# An antibody Fv against a bacterial deaminase

On bacterial 2-iminobutanoate/2-iminopropanoate deaminase, this antibody Fv covers a surface formed mainly by two loops and one face of a helix.

Target sequence: MGNIIRKDTNNRMSQIVIHNDTMYLAGQVGSVETKDVSTQTSEVLNKIDNLLKNAGSDKTKILSAIIYLSNISDFNKMNKVWDNWLPENCAPARATIEAKLVLPKLLVEISIIATR

Starting Fv: VH: EVQLVQSGAEVKKPGESLKISCKGSGYIFTHYSIGWVRQMPGKGLEWMGLIYISESSTEYSPSFQGQVTISADKSITTAYLQWSSLKASDTAMYYCARVYVSPGEFSISWGQGTLVTVSS VL: DIVMTQTPLSSPVTLGQPASISCRSSQSLYLPAFGDQLSWLQQRPGQPPRLLIYEASKRYSGVPDRFSGSGAGTDFTLKISRVEAEDVGVYYCMQSKENPKTFGGGTKVEIK

In silico complex, binder last:
Amino acid sequence: MGNIIRKDTNNRMSQIVIHNDTMYLAGQVGSVETKDVSTQTSEVLNKIDNLLKNAGSDKTKILSAIIYLSNISDFNKMNKVWDNWLPENCAPARATIEAKLVLPKLLVEISIIATR
Amino acid sequence: EVQLVQSGAEVKKPGESLKISCKGSGYIFTHYSIGWVRQMPGKGLEWMGLIYISESSTEYSPSFQGQVTISADKSITTAYLQWSSLKASDTAMYYCARVYVSPGEFSISWGQGTLVTVSS
Amino acid sequence: DIVMTQTPLSSPVTLGQPASISCRSSQSLYLPAFGDQLSWLQQRPGQPPRLLIYEASKRYSGVPDRFSGSGAGTDFTLKISRVEAEDVGVYYCMQSKENPKTFGGGTKVEIK
């Protein structure tokens, strides 16, 4: 019976759930005070860095990423930020899809699974 | 740490122009918006508008649309509030505010204020 | 524009006693994933406002636990469990659900 650790938990969800050495991050979004997908992507990736660091991990240990774009035409702008952020030889299994996010001003959401 | 430093107090006459500034430091300037808030002497807070720094796009409260101009210079991490022709009724304290709104995360940080006095 | 109505206008309080401030919005402030977009600000005399409570009930970093927020939808309350001399000032509710952001009219808390 693996131990489950939950971090930054409210009545509905946790920001991080750890079982064994696998970490599941809540989907991360940027601020509605930022209207540019490149900037929102940078913001989201910074949040992911902080969550991983606080749980004893880092972006070199990401296993899986799902990227949700409110508009698929933003694919190249998002990728430019992602590619610059990603260390060499650390590319996770990744999917990118178009999806209507919880508010129209949110342009990108990223869901991460990582190891410790 | 995070700081918003506003330009100093101004004493002006009706009809003069004015541009006051708000310099942000200690954070990534383009990740936030900057709003402007008026507080007339002895009165409450009034939202004037904001600028989305990354795009230099603005939204104004209806009563301030056409009355002021909000702008920013990313290269020096500074936002501005500007009047082309001041009125006595523009006498007030003006605050800049850095705003962040995301699921489970909110912050608003304030500058120290700029007192603008417009008198004949 | 979302109208924010705040009561009372003035709250004179004996030192060490509780204070309660009400804020009502003209429409629900709830947003999926964001919760109730209602904040409470404190403005001490001669100072800029400072954030106390966000998302109706979450205390901002460094805010004493004698400050608590409650409510949902359109009705919100800020409570100060035991008023201290440093709590003198004007308190504002603020909505951030939509632009323009709007404030309540303010409540002056003072020691009687």

All structures and binding effects here are computed, not measured, and may be mistaken. Binder residues are marked heavy or light, and each chain is numbered sequentially. Every candidate is made from and compared with the incumbent, the best design so far.

## The heavy-chain loops

Would mutating heavy Val99 to Asn and heavy Glu105 to Tyr tighten or loosen the grip on the target? Loosen it greatly, by prediction. In the incumbent, Val99 rests against target Glu33, and Glu105 forms a salt bridge with target Lys47. Tyrosine cannot supply that charge, but the candidate has no reliable modelled pose, and neither mutation can be blamed alone.

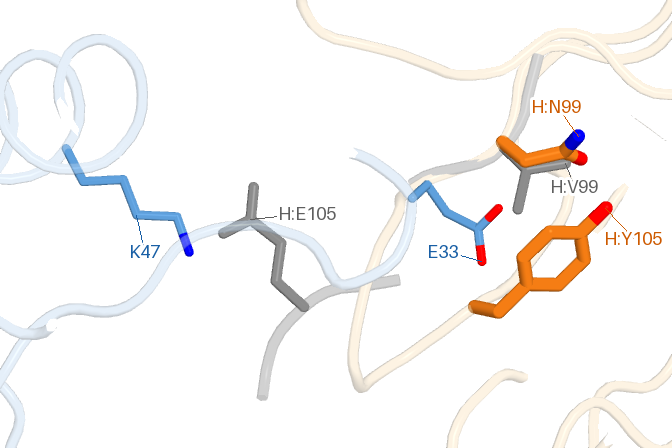
Heavy Val99 to Asn and Glu105 to Tyr, laid onto the earlier pose, with old side chains gray, new ones orange, and target Glu33 and Lys47 blue. These views use one predicted model apiece and draw its polar contacts as dashes; the text counts only contacts that most of the models share.

In which direction does heavy Ser102 to Tyr shift affinity? Downward; predicted affinity drops. Serine hydrogen-bonds to target Lys47 and the backbone of target Gly30. Tyrosine carries its hydroxyl much farther out and may miss both partners, though its placement is uncertain.

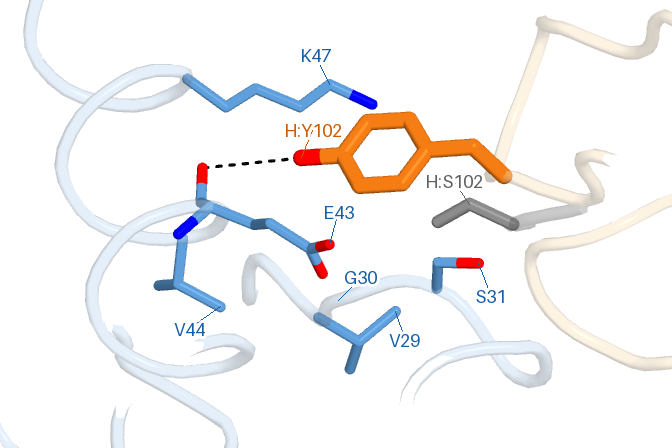
Heavy Ser102 to Tyr, near target Gly30, Ser31 and Lys47.

Would heavy Tyr100 to Lys hurt how this binder sticks? Yes, it is predicted to hurt. The tyrosine lies against target Ser31, Glu43 and Lys47, hydrogen-bonding to the latter two. No dependable pose emerges with lysine, which plausibly suffers from losing the ring and bringing positive charge near Lys47.

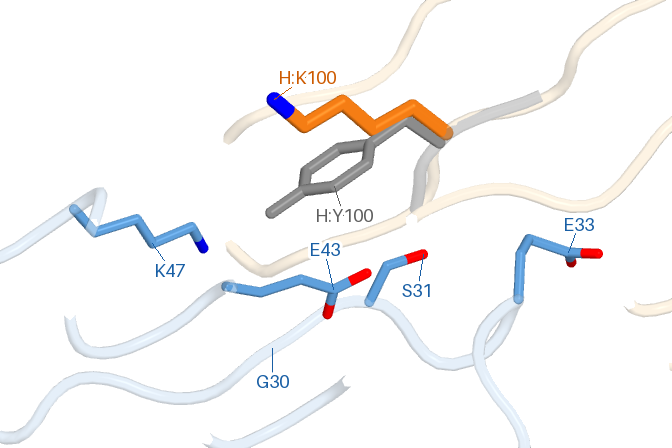
Heavy Tyr100 to Lys, with target Ser31, Glu43 and Lys47.

Would heavy Ser54 to Arg strengthen or weaken the hold? The prediction is a weaker hold, so the starting design remains the incumbent. Serine sits against target Thr39, where a long arginine may not fit, although the candidate cannot be placed well enough to tell.

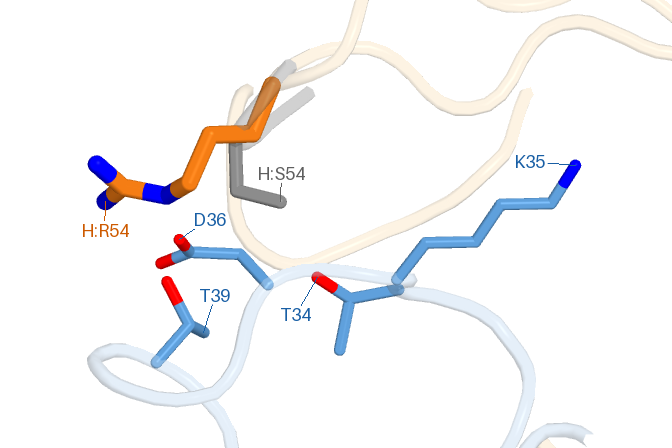
Heavy Ser54 to Arg, beside target Lys35, Asp36 and Thr39.

## Around target Ser31, Val32 and Glu33

Which way does heavy Val101 to Asn move affinity? Upward; computed affinity rises sharply, and this candidate becomes the incumbent. Both residues hydrogen-bond through their backbone to target Ser31 and Val32, and both touch Val32. Contact with target Glu33 disappears, as does a hydrogen bond from heavy His31 to target Ser42. These contacts do not explain the gain.

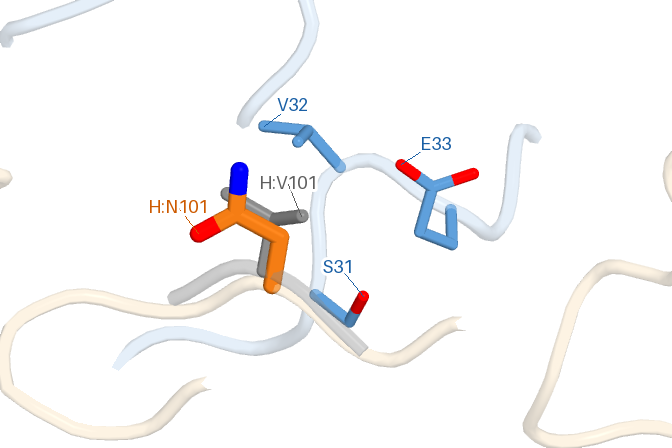
Heavy Val101 to Asn, with target Ser31, Val32 and Glu33.

Would heavy His31 to Arg together with heavy Tyr100 to Asp hurt binding? Yes, the pair is predicted to hurt badly. Arginine keeps histidine's contact with target Thr39. Tyrosine now rests on target Ser31, whereas aspartate only grazes Ser31 and Glu33. Heavy Ser33 and Ser102 also lose hydrogen bonds to this loop, despite some new packing nearby. Trading the ring for a short acid near Glu33 is a plausible cause, but is not tested alone.

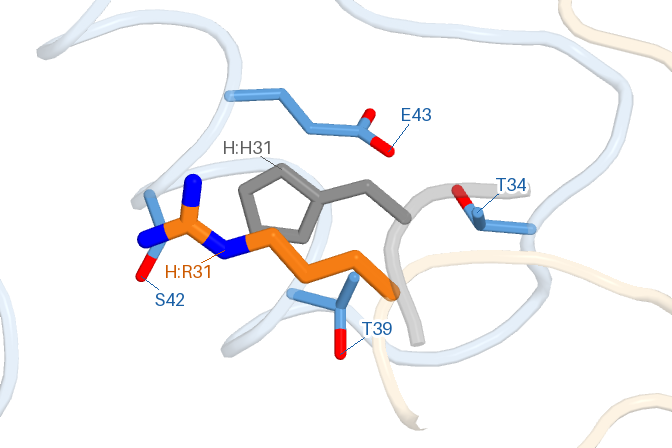
Heavy His31 to Arg, near target Thr34, Thr39, Ser42 and Glu43.

Would light Lys101 to Asn tighten or loosen the grip? It is expected to loosen it. Lysine forms a salt bridge with target Glu33, while the shorter, neutral asparagine makes no lasting contact with the target. The missing charge pair probably accounts for the decline.

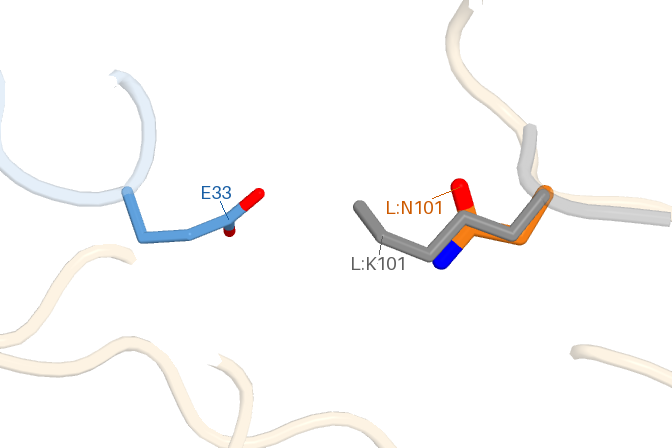
Light Lys101 to Asn, with target Glu33.

In which direction do heavy Asn101 to Trp and heavy Ser102 to Thr shift affinity? Downward; predicted affinity falls steeply. The incumbent's residues hydrogen-bond along target Val29 to Val32 and to target Lys47. A bulky indole beside a branched threonine might disrupt that close fit, but there is no trustworthy pose, and the two effects cannot be separated.

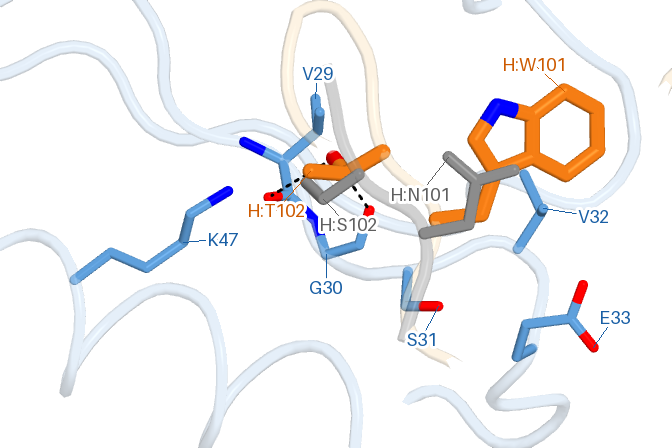
Heavy Asn101 to Trp and Ser102 to Thr, with target Val29 through Glu33 and Lys47.

Would heavy Ser102 to Arg with light Lys101 to Arg hurt how the binder sticks? No real effect is predicted, and the incumbent stays. Light Arg101 preserves the salt bridge to target Glu33. Heavy Arg102 exchanges serine's hydrogen bonds for packing against target Gly30, Ser31 and Lys47. That packing may offset both the lost bonds and the repulsion from Lys47.

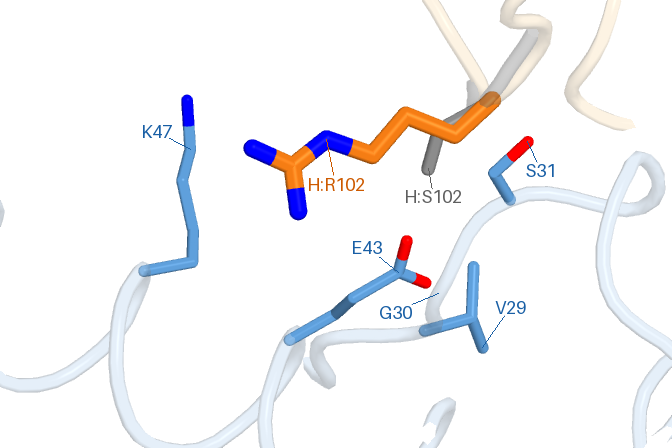
Heavy Ser102 to Arg, beside target Gly30, Ser31 and Lys47.

## The edges of the site

Would heavy Glu55 to Asp and heavy Pro103 to Arg tighten or loosen the grip? Tighten it, by prediction, and both are carried forward. Glu55 touches target Lys35 but lies near the like-charged target Asp36; the shorter aspartate forms a salt bridge with Lys35. Arg103 retains proline's contact with target Val29, adding a hydrogen bond to the backbone of target Gly27 and a salt bridge with target Glu109. Better charge pairing at either position could explain the gain.

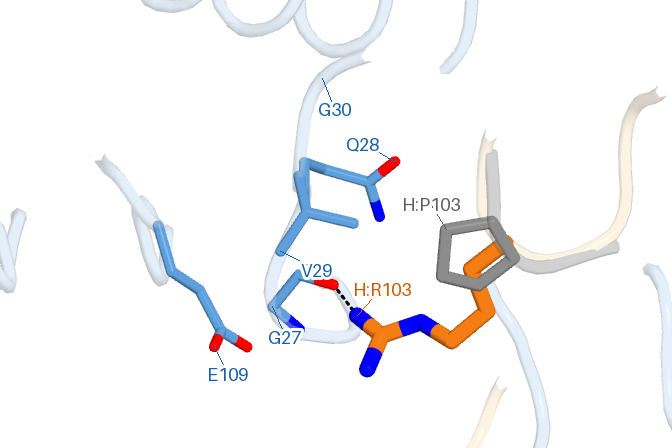
Heavy Pro103 to Arg, with target Gly27, Val29 and Glu109.

Which way do heavy Tyr32 to Lys and light Pro32 to Met move affinity? Downward; it is expected to drop. Tyrosine brushes target Thr34, while lysine finds no stable partner. Proline skims target Val102 and Leu103, and methionine settles against Val102. Heavy Ser33 even gains a hydrogen bond to the backbone of target Glu33, so the contacts leave the decline unexplained.

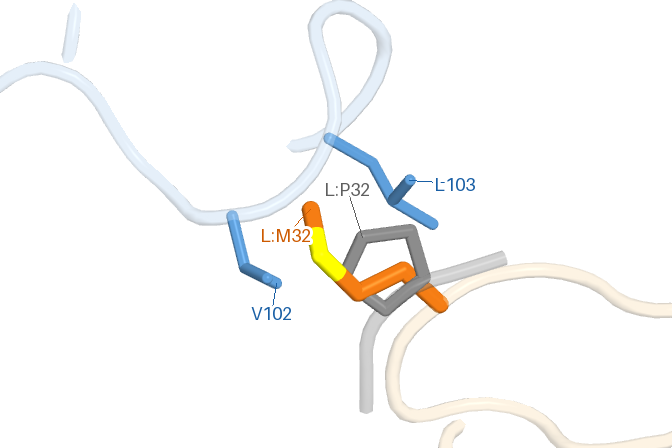
Light Pro32 to Met, near target Val102 and Leu103.

Would heavy His31 to Trp hurt binding? No, it is actually predicted to help, and this candidate becomes the incumbent. Histidine touches target Thr39. Tryptophan instead lies against target Glu43 and Asn46, and its backbone hydrogen-bonds to target Thr34. The broader ring may cover the helix face more fully.

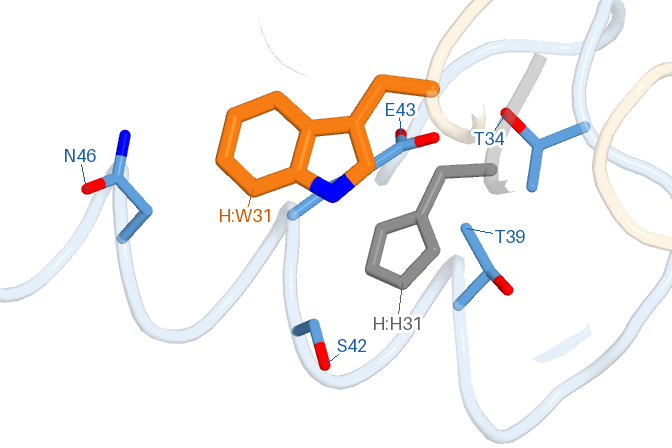
Heavy His31 to Trp, with target Thr34, Thr39, Glu43 and Asn46.

Would light Phe34 to Glu strengthen or weaken the hold? The modelled hold is far weaker. Phenylalanine nestles against target Val32, Leu103 and Leu106, while glutamate reaches only Leu103. Heavy Ser102 also loses contacts, including its hydrogen bond to target Lys47. A carboxylate is probably a poor substitute for a ring on this hydrophobic patch.

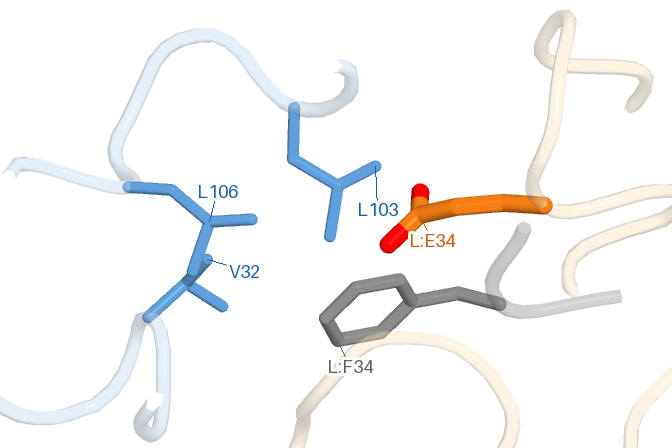
Light Phe34 to Glu, beside target Val32, Leu103 and Leu106.

In which direction does light Ala33 to Asp shift affinity? Neither; predicted affinity is about the same, so alanine stays. Both residues touch target Val102, and aspartate may be tolerated because its charge can remain in water.

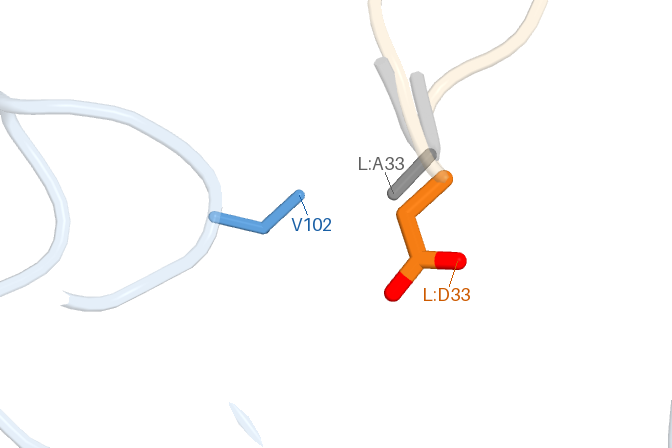
Light Ala33 to Asp, with target Val102.

## The whole interface

The best design carries heavy His31 to Trp, Glu55 to Asp, Val101 to Asn and Pro103 to Arg. It is predicted to bind far better than the start, with a confidently modelled interface.

Final Fv: VH: EVQLVQSGAEVKKPGESLKISCKGSGYIFTWYSIGWVRQMPGKGLEWMGLIYISDSSTEYSPSFQGQVTISADKSITTAYLQWSSLKASDTAMYYCARVYNSRGEFSISWGQGTLVTVSS VL: DIVMTQTPLSSPVTLGQPASISCRSSQSLYLPAFGDQLSWLQQRPGQPPRLLIYEASKRYSGVPDRFSGSGAGTDFTLKISRVEAEDVGVYYCMQSKENPKTFGGGTKVEIK

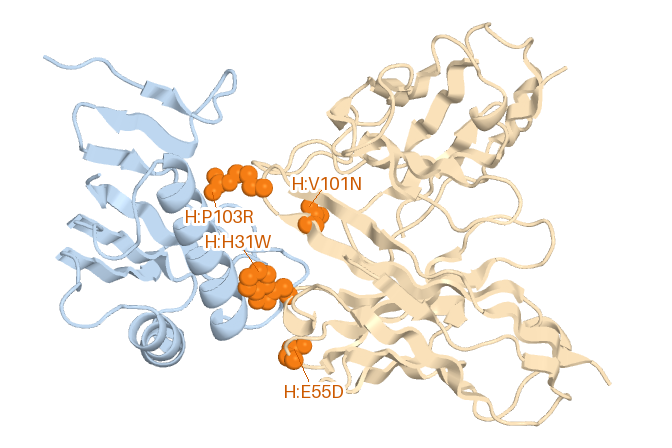
The final complex, with the target pale blue, the binder pale orange and the mutated side chains as orange spheres.

The predictions favor aromatic rings at heavy 31 and 100 against the target's helix, and at light 34 on its hydrophobic patch. Along the target's Val29 to Val32 stretch, they prefer asparagine at heavy 101, for unclear reasons. Hydrogen-bonding serine suits heavy 102, though arginine is tolerated in a paired mutation.

They also favor a positive side chain at light 101, facing target Glu33. Heavy Arg103 and Asp55 help as a pair, but of their salt bridges only the arginine's, to target Glu109, persists in the final model. The substitutions to avoid, by prediction, are an acid at light 34, a charged residue at heavy 100, tyrosine at heavy 102, arginine at heavy 54 and a short, neutral side chain at light 101.